# Substitutions in a minibinder against a protein adenylyltransferase

The starting design is a 92-residue minibinder modelled against a protein adenylyltransferase from Pseudomonadota.

Target sequence: MDRYDASHDRYCYPASSVLRNRLNIQDMDDLEAAEREITASTITRVHYTAPPYSLENMKQLHRQLFSDLYEWAGEIRTVDISKGGTRFCTCARIEAEALKIFIKLQEVDWLRKQDKDSFCGLLAEYYCELNMIHPFREGNGRQGSAHSL

Starting design: MKRKSGFFIGKDKSLIVLFPQIMAGVEDEDIVPEFKKALKKVTKRRFKRKRKRDDDDDDDDDDDEEDELEEMKKEVRSIYGALNSIWKNFFK

The binder's first helix lies along a largely hydrophobic target surface that includes Tyr53, Met58, Leu61 and Leu123. Its second follows the target helix from Lys116 to Glu129, while its third reaches the target's Ile43, Tyr48 and Tyr127. All structures and effects described here come from computational prediction rather than measurement. Each step alters the best design so far, called the template.

## F90A

Phe90, in the binder's third helix, rests on the target's His47 and Tyr48. The F90A variant is predicted to lose affinity. Alanine only grazes the target's Val46, the binder shifts, and its Phe91 meets Tyr48, apparently without making up for the missing ring.

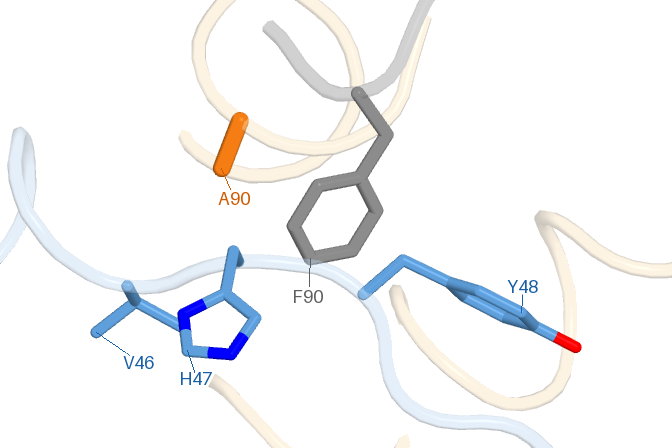
F90A beside the target's Val46, His47 and Tyr48, with the old side chain gray, the new one orange and target residues blue. Throughout, dashed lines are the polar contacts of just the one model drawn; a bond that most other predictions lack is treated as absent in the text.

## E34I

Glu34, in the binder's second helix, lies against the target's Lys116 and near the like-charged Asp117. For the E34I variant, the computed strength of binding shrinks sharply. Isoleucine touches Lys116 and Cys120, but the binder's Gln21 loses its hydrogen bonds to the target's Thr49, and its Phe35 trades the target's Tyr127 for Cys120. The branched side chain may unsettle the wider fit.

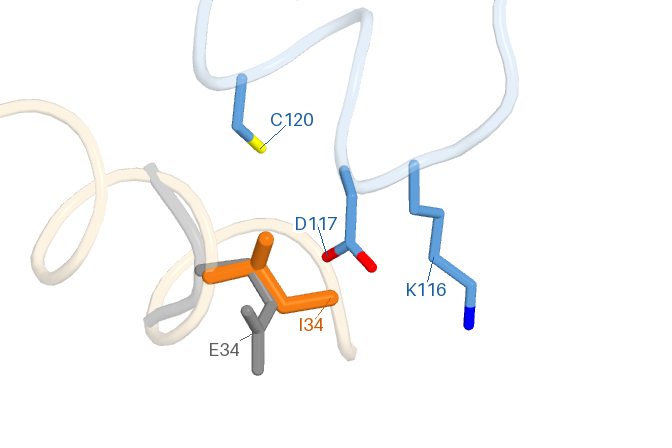
E34I with the target's Lys116, Asp117 and Cys120.

## S5P

The binder's loop residue Ser5 brushes the target's Gly85 and Thr86. The binder bearing S5P is expected to stick about as well as the template, which is retained. Proline makes no lasting contact, suggesting that this position contributes little.

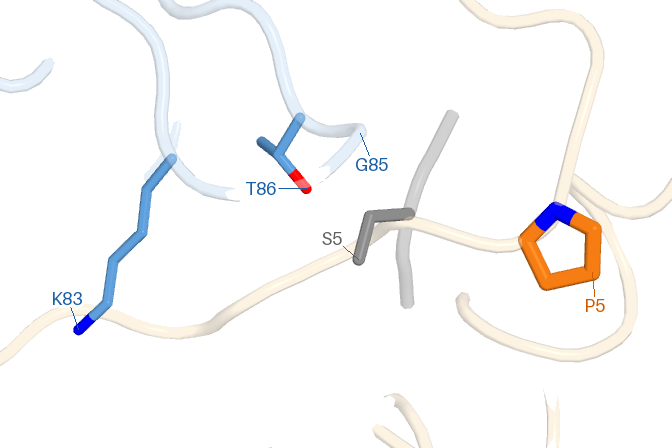
S5P with the target's Lys83, Gly85 and Thr86.

## F35I

Phe35, in the binder's second helix, covers the target's Leu123, Ala124 and Tyr127. Here F35I greatly lowers predicted binding. The variant cannot be placed reliably, perhaps because isoleucine, though hydrophobic, lacks the ring's reach and flat face.

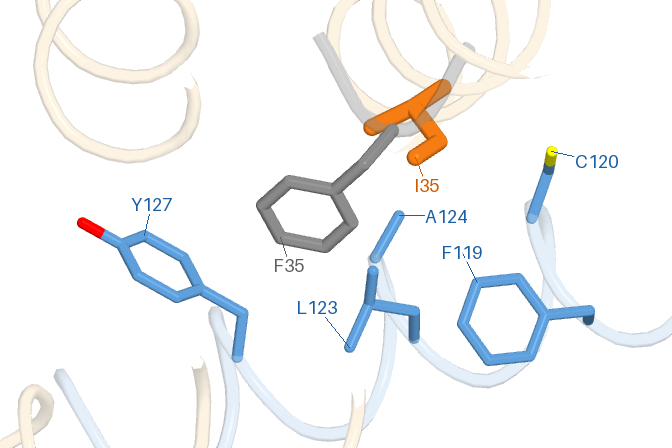
F35I with the target's Phe119, Cys120, Leu123, Ala124 and Tyr127.

## F19H

Phe19, in the binder's first helix, nestles among the target's Leu123, Tyr126, Tyr127 and Leu130. In the F19H variant, the modelled hold on the target is much weaker. No dependable arrangement emerges; a smaller, polar ring probably suits this nonpolar pocket poorly.

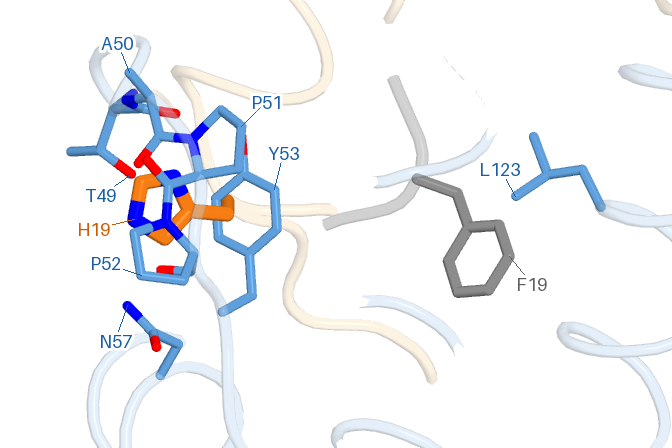
F19H laid onto the earlier design's pose, with target residues including Thr49, Tyr53 and Leu123.

## F19Y

Tyrosine adds a hydroxyl to the same ring, which lies between the target's leucines and tyrosines. The F19Y variant is predicted to lose much of its affinity, and its placement is uncertain. Together with histidine, this suggests a pocket that admits polar atoms poorly and may have little spare room.

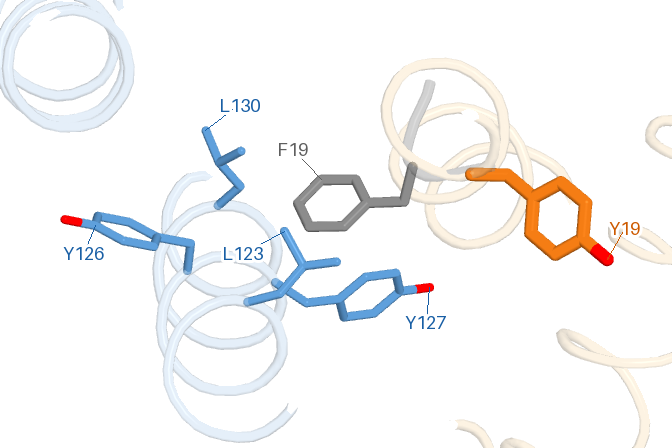
F19Y laid onto the earlier design's pose, with the target's Leu123, Tyr126, Tyr127 and Leu130.

## L15I

Leu15, in the binder's first helix, contacts the target's Met58, Tyr127, Leu130 and Asn131. For the L15I variant, the expected strength of binding falls steeply, and no convincing complex forms. The residues are isomers, so shape probably matters: isoleucine branches closer to the backbone.

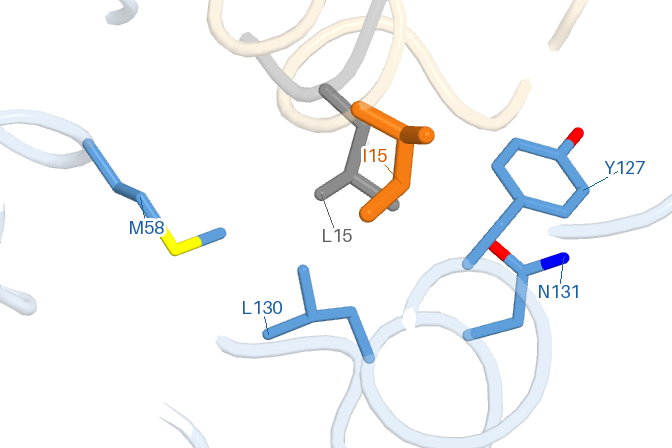
L15I with the target's Met58, Tyr127, Leu130 and Asn131.

## R3F and I22V

The binder's loop residue Arg3 has no regular target contact, whereas Ile22, in its first helix, meets the target's Tyr53, Phe119 and Leu123. The binder bearing R3F and I22V is predicted to stick far worse than the template. Its position is unresolved. Valine may underfill the site, but the substitutions' effects cannot be separated.

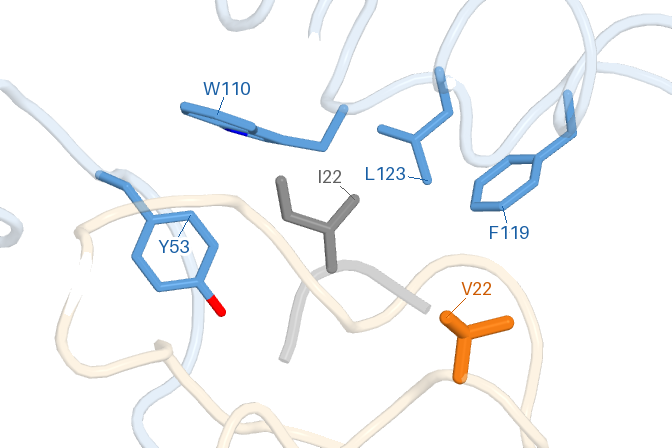
I22V laid onto the earlier design's pose, with the target's Tyr53, Trp110, Phe119 and Leu123.

## I22Y

This step enlarges the binder's Ile22, which sits against the target's Tyr53, Phe119 and Leu123. Here I22Y lowers computed binding drastically, leaving no trustworthy placement. Tyrosine may crowd a site that suits a medium-sized aliphatic residue, a reading compatible with the valine result.

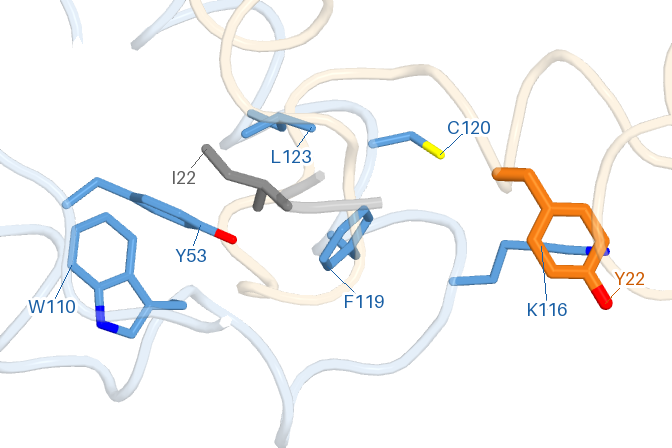
I22Y laid onto the earlier design's pose, with target residues including Tyr53, Trp110, Phe119 and Leu123.

## L18Q and A24N

In the binder's first helix, Leu18 touches the target's Tyr53, Leu61 and Phe102, and Ala24 touches Tyr48. In the variant with L18Q and A24N, the predicted hold is far weaker and the docking uncertain. Burying an amide in place of leucine is plausibly costly, although either substitution could be responsible.

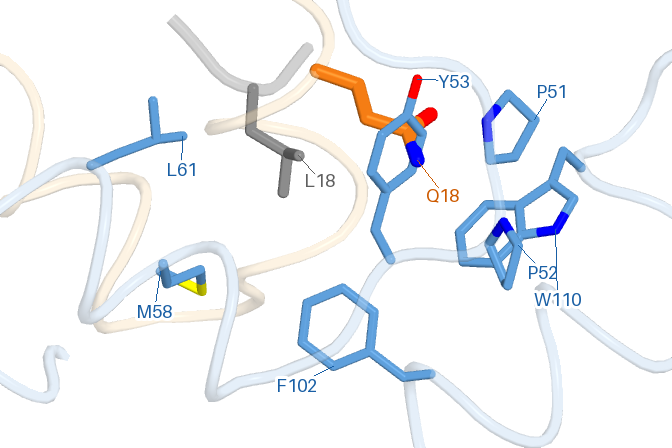
L18Q laid onto the earlier design's pose, with target residues including Tyr53, Leu61 and Phe102.

## A38V and R45A

In the binder's second helix, Ala38 abuts the target's Cys120, and Arg45 forms a salt bridge with Glu125. The variant with A38V and R45A suffers a large loss of modelled affinity and finds no assured position. Crowding by valine, removal of the charge pair, or both could explain this.

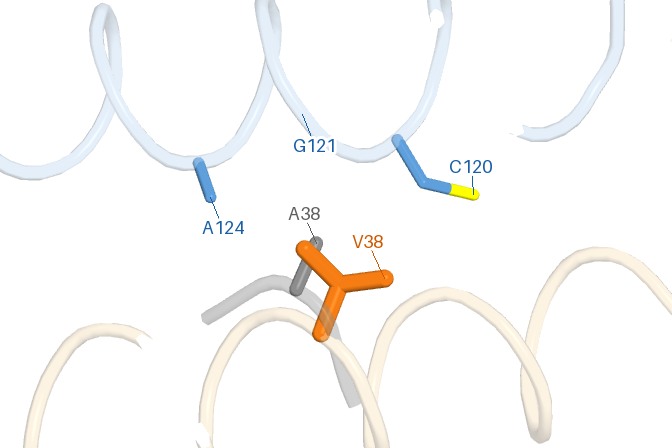
A38V with the target's Cys120, Gly121 and Ala124.

## E34S

This step returns to the binder's Glu34, beside the target's Lys116 and Asp117. For the E34S variant, the predicted strength of binding grows, and it becomes the template. Serine hydrogen-bonds to Lys116; elsewhere, the binder's Ile31 leaves that lysine and its Ile16 reaches the target's Leu149. Relief of repulsion from Asp117 may help, but isoleucine also removed the charge, so serine's small size and polarity probably matter.

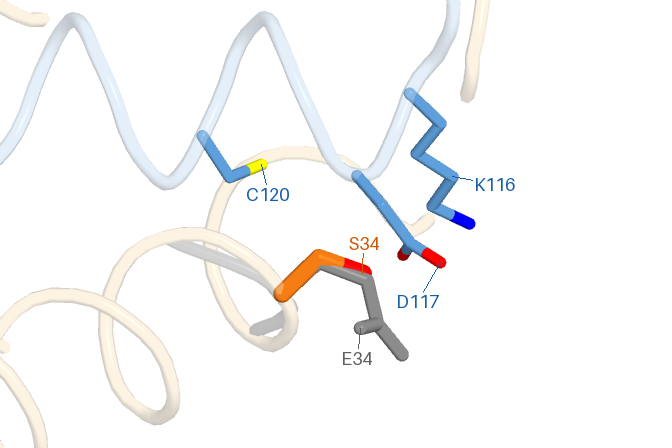
E34S with the target's Lys116, Asp117 and Cys120.

## F19W and F90M

In the new template, Phe19 occupies its pocket beside the target's Leu123 and Tyr127, and Phe90 leans on the target's Tyr48. The binder bearing F19W and F90M is expected to stick much worse than the template, and cannot be docked with confidence. Tryptophan may be too bulky for the pocket, though methionine's share of the effect is unknown.

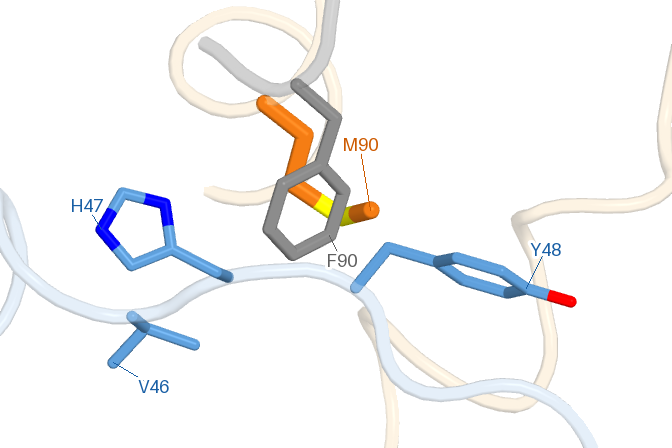
F90M with the target's Val46, His47 and Tyr48.

## F8Y and G10S

The binder's loop residues Phe8 and Gly10 each make only glancing contact with the target's Asn131. Here F8Y and G10S together raise predicted binding, and both pass into the template. Tyr8 lies against the target's Lys83 and Thr86, both new residues form backbone hydrogen bonds with Asn131, and the binder's Phe7 settles on the target's Cys128 and Met132. The loop seems better anchored, but neither substitution can be credited alone.

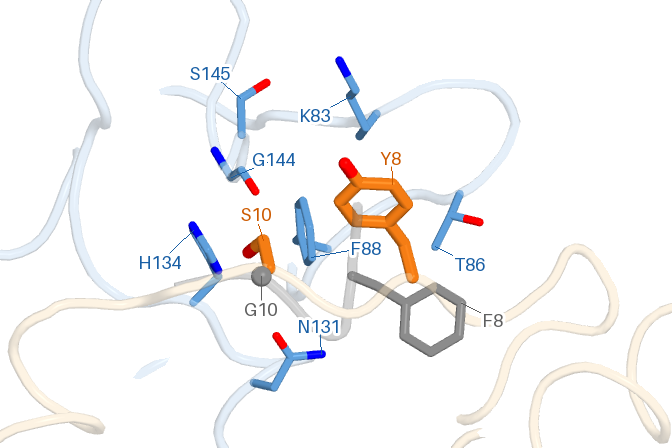
F8Y and G10S with target residues including Lys83, Thr86 and Asn131.

## S14T and G25A

In the binder's first helix, Ser14 sits against the target's Met58, and Gly25 just reaches Arg112. In the variant with S14T and G25A, the computed hold is much weaker, with no reliable bound arrangement. Each substitution adds only a methyl group; tight spacing is possible, but the contacts do not establish the cause.

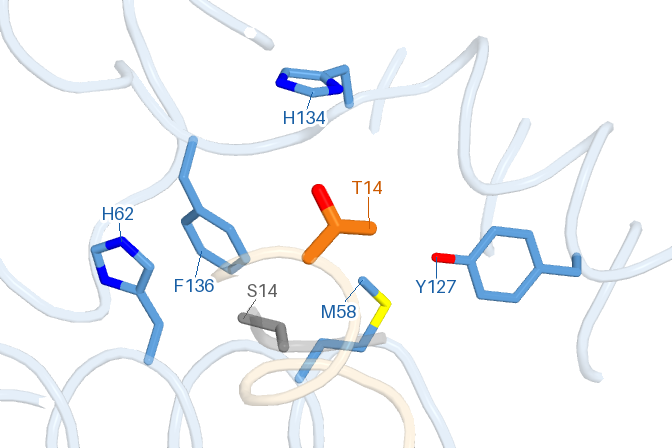
S14T laid onto the earlier design's pose, with target residues including Met58, His62 and Tyr127.

## What the target asks of a binder

The best design carries F8Y, G10S and E34S. It is predicted to bind better than the starting design, through a confidently modelled interface.

Final design: MKRKSGFYISKDKSLIVLFPQIMAGVEDEDIVPSFKKALKKVTKRRFKRKRKRDDDDDDDDDDDEEDELEEMKKEVRSIYGALNSIWKNFFK

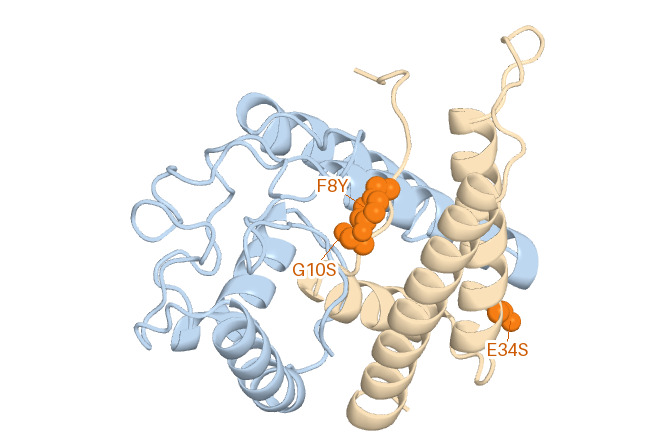
The final complex, with the target pale blue, the binder pale orange and side chains that differ from the start as orange spheres.

The predictions favor a closely fitted hydrophobic core around the target's Tyr53, Leu123, Tyr127 and Leu130. On the binder, this means leucine at 15, phenylalanine at 19 and 35, and isoleucine at 22, with phenylalanine at 90 along the edge. Paired substitutions tentatively support keeping Leu18, Ala24, Ala38, Arg45 and the small Ser14 and Gly25.

At the rim, the predictions favor a small polar residue at binder position 34, facing the target's Lys116, and Tyr8 with Ser10 near the target's Asn131. The modelled interface also retains salt bridges from the binder's Lys13, Asp28, Arg45 and Arg46. They disfavor isoleucine at 34, polar or enlarged side chains in the core, and even conservative changes of shape at 15 or 35.